Designing a minibinder against the Gins51 C-terminal domain-containing protein of Parvarchaeum

Target sequence: MITYSEFLRIRRQEQEDSRTITRLTDEMLEEMKEYIAINKNSLDEAKKLGDEHRIDEINTQIKNAISTLEQILNARMLKIASLAILNVDSEQAKMNMLSKERILFDNFLRLSKEHKSSIINEIKSIEPKKLQKVESDDNDREKVVIKVISDIPKFVWRNDKSYGPFTFPNIIEIDKDVADILIKSGKAESA

Starting binder sequence: SKEEQIERLKNMLNAVYSLIKIQGKRMRKQGGNPPPEDVEVYKSLIYLKKLIKQKIEQLEKELQ

All structures and outcomes here come from computer prediction, and none has been tested by experiment.

1. What do the binder mutations R8->I + L51->I do to the starting design, which serves as the parent sequence until a variant outranks it? Result: Predicted affinity decreases, and the pair is dropped. Binder R8, in helix 1, lay near the like charge of target R19, and binder L51, in helix 2, rested against target N74. The variant has no reliable placement on the target. Isoleucine branches close to the backbone and may suit these helices less well, but neither mutation can be singled out.

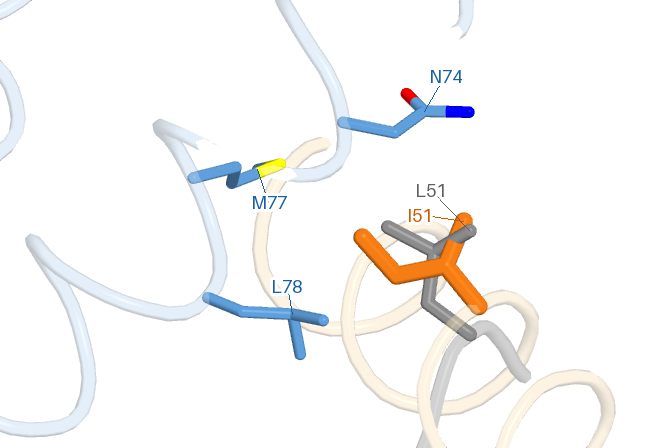
L51->I near target N74, M77 and L78, with the old side chain gray, the new one orange and target residues blue. Here and below, any dashes link polar atoms that lie close in one sampled model; the text follows the consensus of the predictions, so the two can differ.

2. How does R8->Y + N33->Y compare with the parent sequence? Result: It scores about level and is not kept. Binder Y8 trades the like-charge pairing with target R19 for a hydrogen bond to target S82. In the binder's loop, N33 only grazed target P165, whereas Y33 lies against target N170. Both changes look favorable, so the contacts do not explain the tie.

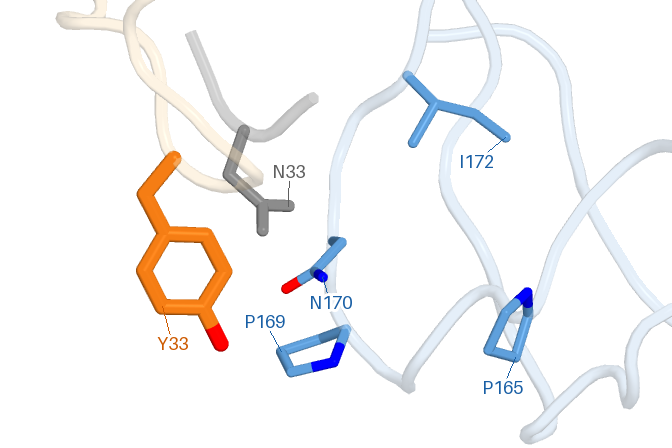
N33->Y with target P165, P169, N170 and I172.

3. What follows from R28->H in binder helix 1? Result: Predicted affinity is essentially unchanged, and the parent sequence stays. Binder R28 formed a salt bridge with target E173 while sitting near the positive target K143. The shorter, mostly neutral H28 makes no lasting contact, and the binder shifts position. The lost attraction and lost repulsion may roughly cancel.

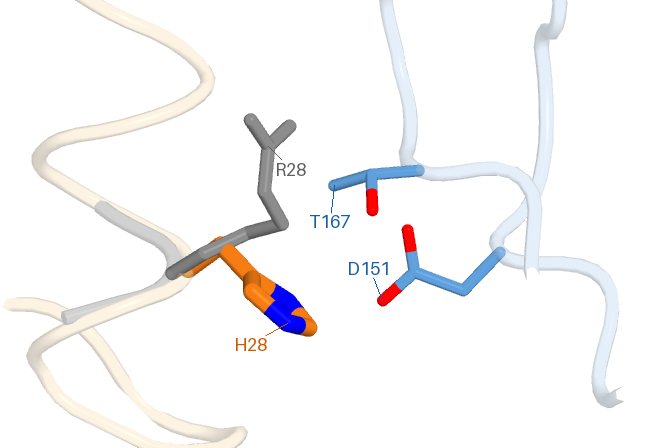
R28->H with target D151 and T167, the old binder overlaid on the new pose.

4. What is the effect of L19->E + L51->Q? Result: The variant ranks lower and is set aside. Binder L19, in helix 1, packed against target L111, and binder L51 against target N74. With both leucines replaced by polar residues, the prediction finds no dependable binding mode. Burying a carboxylate beside a target leucine is plausibly costly, although Q51 may also contribute.

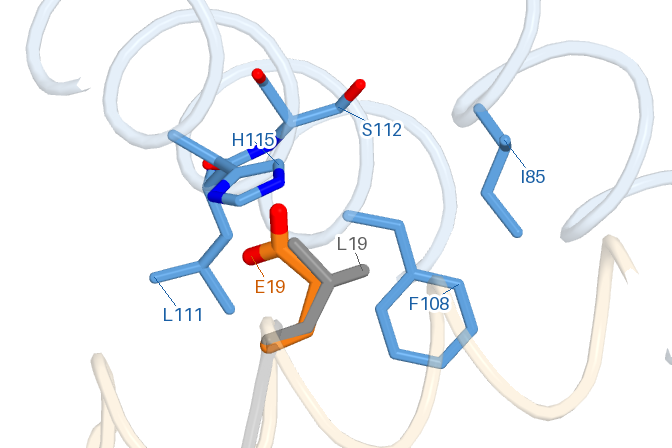
L19->E overlaid on the earlier pose, with target I85, F108, L111, S112 and H115.

5. How does the binder fare with K25->L + L51->F? Result: It scores below the parent sequence, so neither mutation is retained. Binder K25, in helix 1, lay against the polar target N139, and binder L51 against target N74. The variant's position is uncertain. Leucine may be a poor neighbor for N139, or the aromatic ring may crowd N74; this trial cannot separate the two.

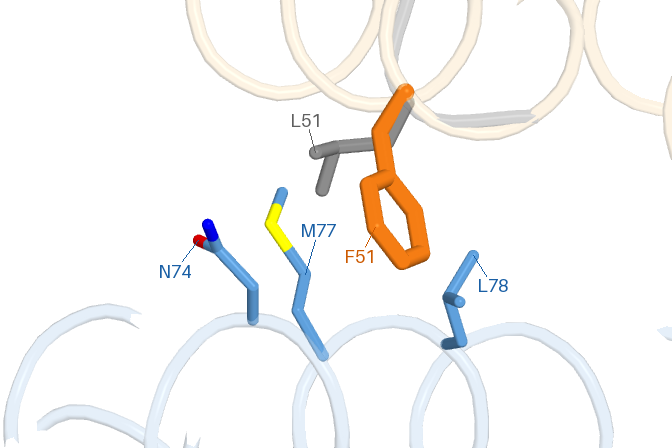
L51->F overlaid on the earlier pose, with target N74, M77 and L78.

6. Is L48->N, in binder helix 2, expected to help or hurt? Result: It is expected to hurt, and L48 stays. The leucine nestled among target M77, A81 and F108, and with asparagine no trustworthy complex emerges. These nonpolar side chains offer an amide little hydrogen bonding, so the site probably needs a hydrophobic residue.

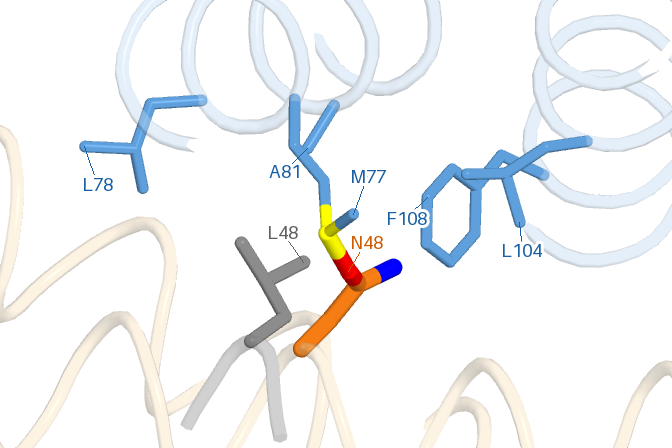
L48->N with target M77, L78, A81, L104 and F108.

7. What happens with R26->W in binder helix 1? Result: Predicted affinity decreases, and the mutation is discarded. Binder R26 sat near target R110, a pairing of like charges. Tryptophan removes that pairing, yet the binder can no longer be placed with confidence. The old contact does not explain this, though a bulky, rigid ring may fit less easily than flexible arginine.

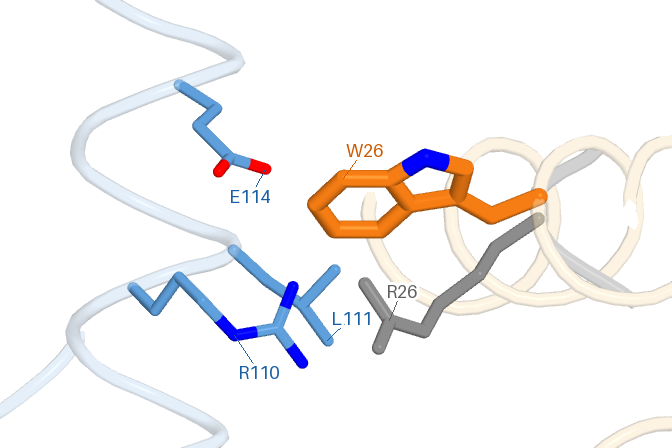
R26->W with target R110, L111 and E114.

8. Where does L45->I, in binder helix 2, rank against the parent sequence? Result: It ranks lower, so L45 remains. The leucine packed against target F108, while the isoleucine variant has no well-defined pose. The two side chains match in size and are both hydrophobic, which suggests that shape, or leucine's greater preference for helices, matters here.

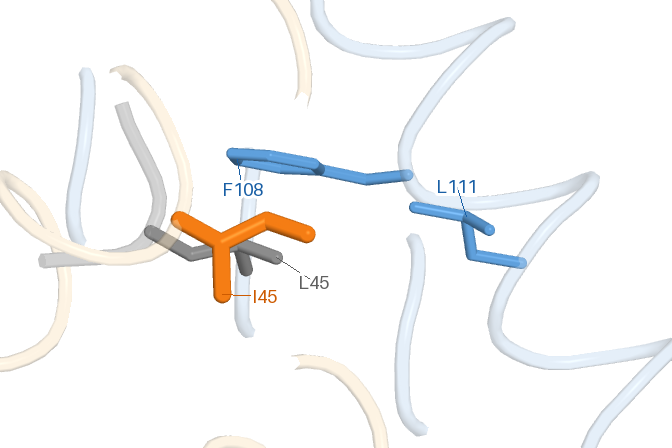
L45->I with target F108 and L111.

9. What does A15->H do in binder helix 1? Result: Predicted affinity increases, and this variant becomes the parent sequence. Binder A15 touched target I85, and H15 does too. With no new partner, the contacts alone do not account for the gain, but the ring may cover more of I85 than a methyl group can.

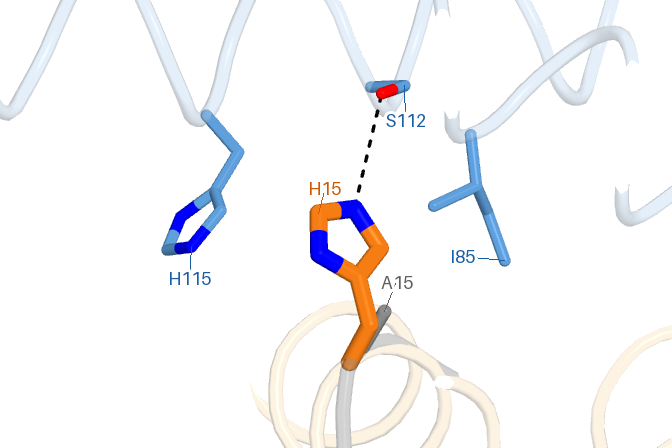
A15->H with target I85, S112 and H115.

10. How does M12->E + Y47->F affect the design? Result: It scores far below the parent sequence and is dropped. Binder M12, in helix 1, lay against target S82 and I85. Binder Y47, in helix 2, packed against target N74 and M77 and hydrogen-bonded to N74. No convincing pose remains. Glutamate would bring a charge beside I85, and phenylalanine lacks tyrosine's hydrogen-bonding hydroxyl, so either or both could be responsible.

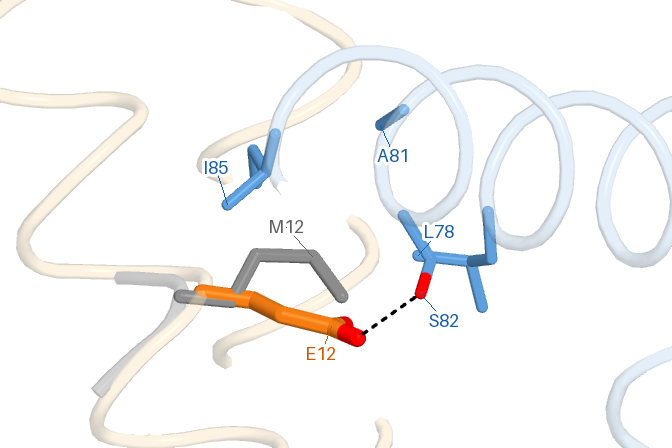
M12->E with target L78, A81, S82 and I85.

11. What comes of M12->Q + L19->F, both in binder helix 1? Result: Predicted affinity increases greatly, and both mutations enter the parent sequence. Like M12, binder Q12 packs against target I85, but its neutral amide also hydrogen-bonds to target S82 and the backbone of target L78. Binder F19 keeps leucine's contact with target L111 and extends to target I85 and S112. Elsewhere, binder I22 gains target L111 and E114, binder Q23 hydrogen-bonds to target R110, and binder S44 leaves target F108. Fuller packing and added hydrogen bonds could both contribute, so the credit belongs to the pair.

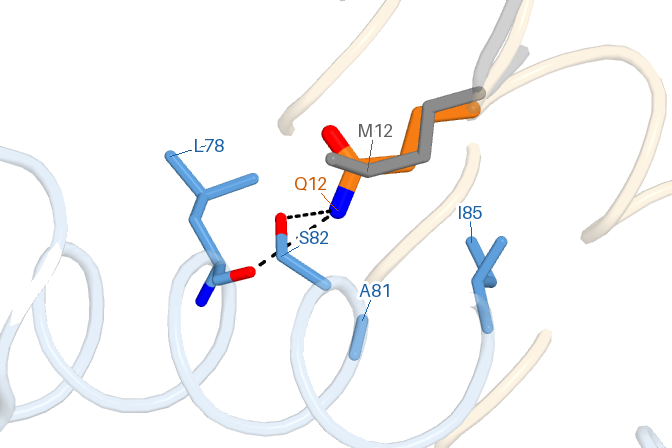
M12->Q with target L78, A81, S82 and I85.

12. How does the design respond to I22->F + Q23->N in binder helix 1? Result: It ranks much lower, and the parent sequence stands. Binder F22 retains isoleucine's contacts with target L111, E114 and H115 and adds target S118. The shorter binder N23 rests on target L111, without glutamine's hydrogen bond to target R110. The pose shifts: binder R26 gives up packing on R110 and forms a salt bridge with E114, while binder R28 pairs with target E173 near target K143. These new contacts apparently cannot offset a disturbed fit.

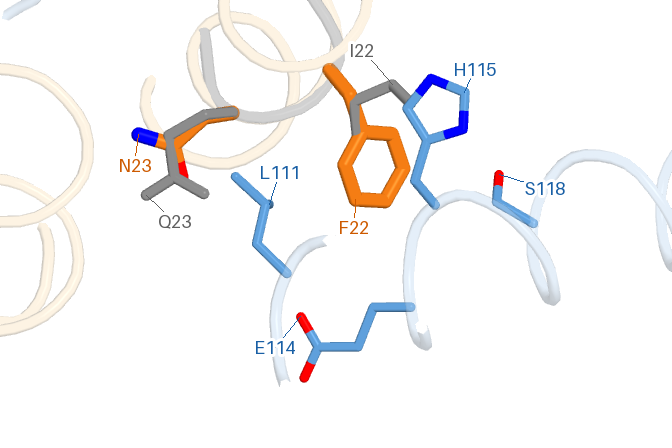
I22->F + Q23->N with target L111, E114, H115 and S118, the old binder overlaid on the new pose.

13. What does Q23->H do? Result: It is expected to hurt considerably and is not adopted. Binder Q23 hydrogen-bonded to target R110, but H23 holds no consistent contact. The binder moves, losing the hydrogen bond from its Q12 to the target L78 backbone and the packing of its I22 on target E114 and its R26 on R110. As the N23 variant also lost the bond to R110, glutamine's reach and flexible amide probably help hold this pose.

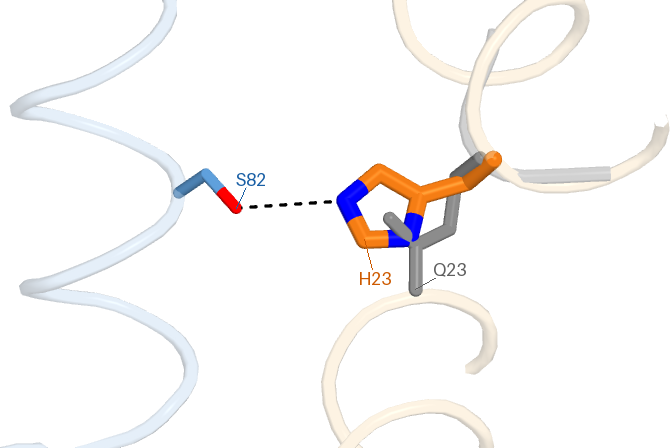
Q23->H with target S82, the old binder overlaid on the new pose.

14. How does F19->L + L51->Y score? Result: It scores well below the parent sequence, which is retained. Binder F19 spanned target I85, L111 and S112, and binder L51 met target N74. The variant cannot be reliably positioned. Returning to leucine may leave space unfilled, but every variant that changes L51 has also lost its pose, so this does not isolate the value of F19.

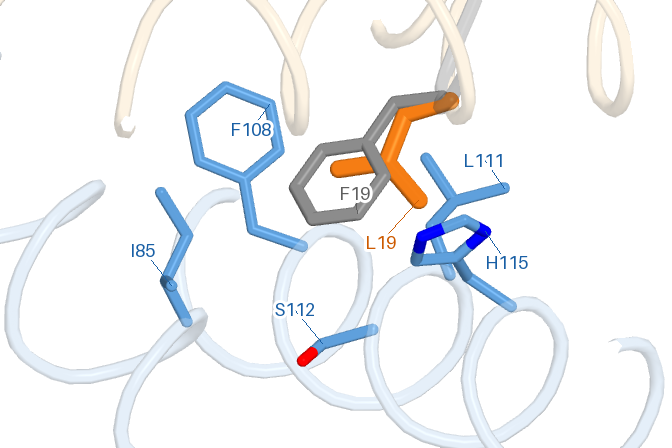
F19->L overlaid on the earlier pose, with target I85, F108, L111, S112 and H115.

15. Which way does L45->K move the prediction? Result: Predicted affinity decreases sharply, and L45 is kept. In the parent sequence this binder leucine packs against target F108 and L111; with lysine, no credible arrangement is found. A charge is probably hard to bury there. Together with the isoleucine trial, this suggests a need for both nonpolar character and leucine's shape.

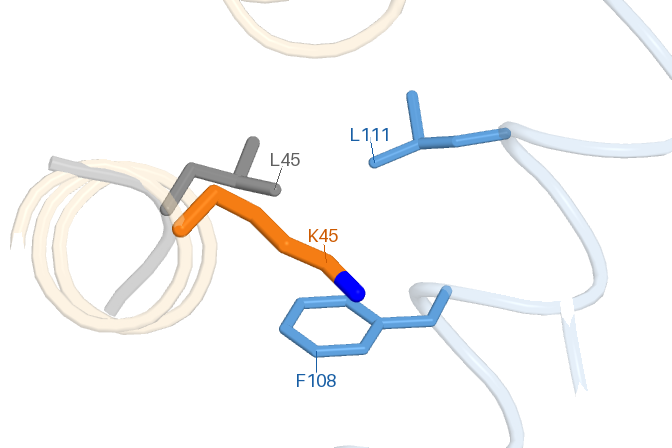
L45->K overlaid on the earlier pose, with target F108 and L111.

16. What is the outcome of I22->V? Result: The variant ranks lower and is not carried forward. Binder V22 touches the same target residues as isoleucine: L111, E114 and H115. Binder Q23 and Y42 gain packing on target L111 and V145 respectively, and binder R28 forms a salt bridge with target E173. These contacts do not explain the decline, although valine, one carbon smaller, may fill the site less snugly.

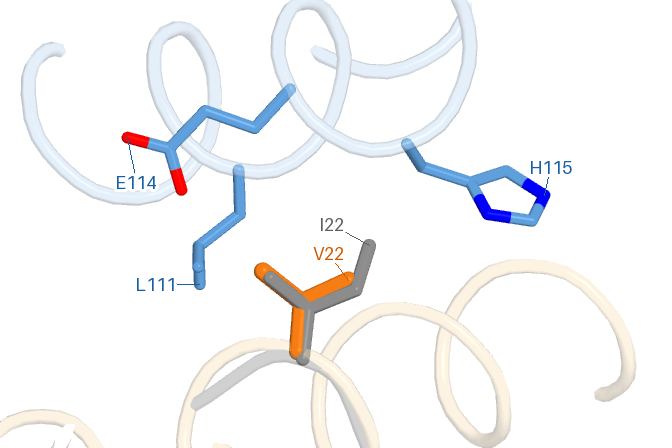
I22->V with target L111, E114 and H115, the old binder overlaid on the new pose.

17. What is predicted for S18->A + I52->T? Result: It scores above the parent sequence, and both mutations are kept. In helix 1, binder A18 packs against target H115 as serine did. In helix 2, binder T52, like isoleucine, only brushes target L78. Binder L48 and K55 now reach L78 and binder L51 reaches target M77, while binder Q12 loses its hydrogen bonds to target L78 and S82. Alanine may steady helix 1, and the smaller threonine may let helix 2 settle closer, but neither was tried alone.

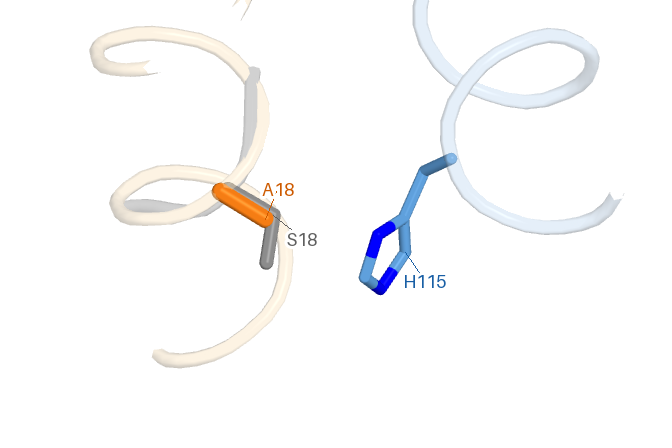
S18->A with target H115, the old binder overlaid on the new pose.

The best design is that of trial 17, carrying M12->Q + A15->H + S18->A + L19->F + I52->T. It ranks far higher than the starting design, and its interface is predicted with confidence.

Final binder sequence: SKEEQIERLKNQLNHVYAFIKIQGKRMRKQGGNPPPEDVEVYKSLIYLKKLTKQKIEQLEKELQ

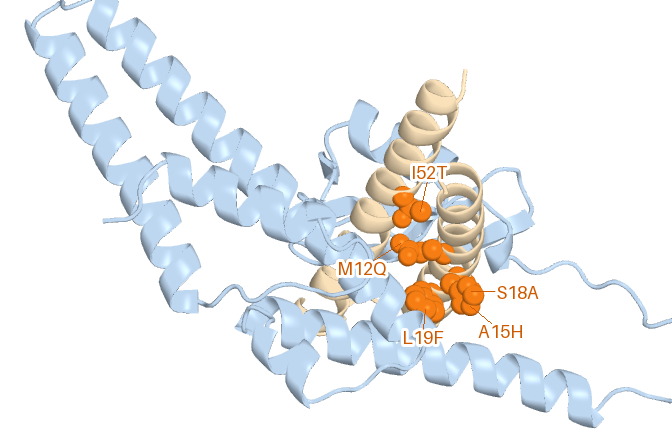
The whole final complex, with the target pale blue, the binder pale orange and side chains that differ from the start as orange spheres.

What does this target want from a binder? The predictions favor two helices covering the largely nonpolar surface formed by target M77, L78, A81, I85, F108 and L111. In binder helix 2, they favor leucine at 45 and 48, each supported by single mutations. Binder Y47 and L51, beside target N74 and M77, also seem worth preserving, although they were only changed alongside other residues.

In binder helix 1, the predictions favor histidine over alanine at 15, against target I85, and isoleucine over valine at 22, against target L111, E114 and H115. Neutral Q12 and aromatic F19 are favored as a pair, though the hydrogen bonds of Q12 appear dispensable. Binder A18 and T52 are likewise supported only together.

Among the polar contacts, the predictions favor binder Q23 hydrogen-bonding to target R110, and arginine over tryptophan at binder position 26 despite the neighboring like charge. The final model also has salt bridges from binder K21 to target D140 and from binder R28 to target E173, but K21 was never varied and R28 proved replaceable in the starting design.

The predictions disfavor charged or polar side chains at binder positions 45 and 48, and possibly glutamate at 12 or 19. They also argue against assuming that a similar side chain is a safe substitute, or that extra contacts mean higher predicted affinity.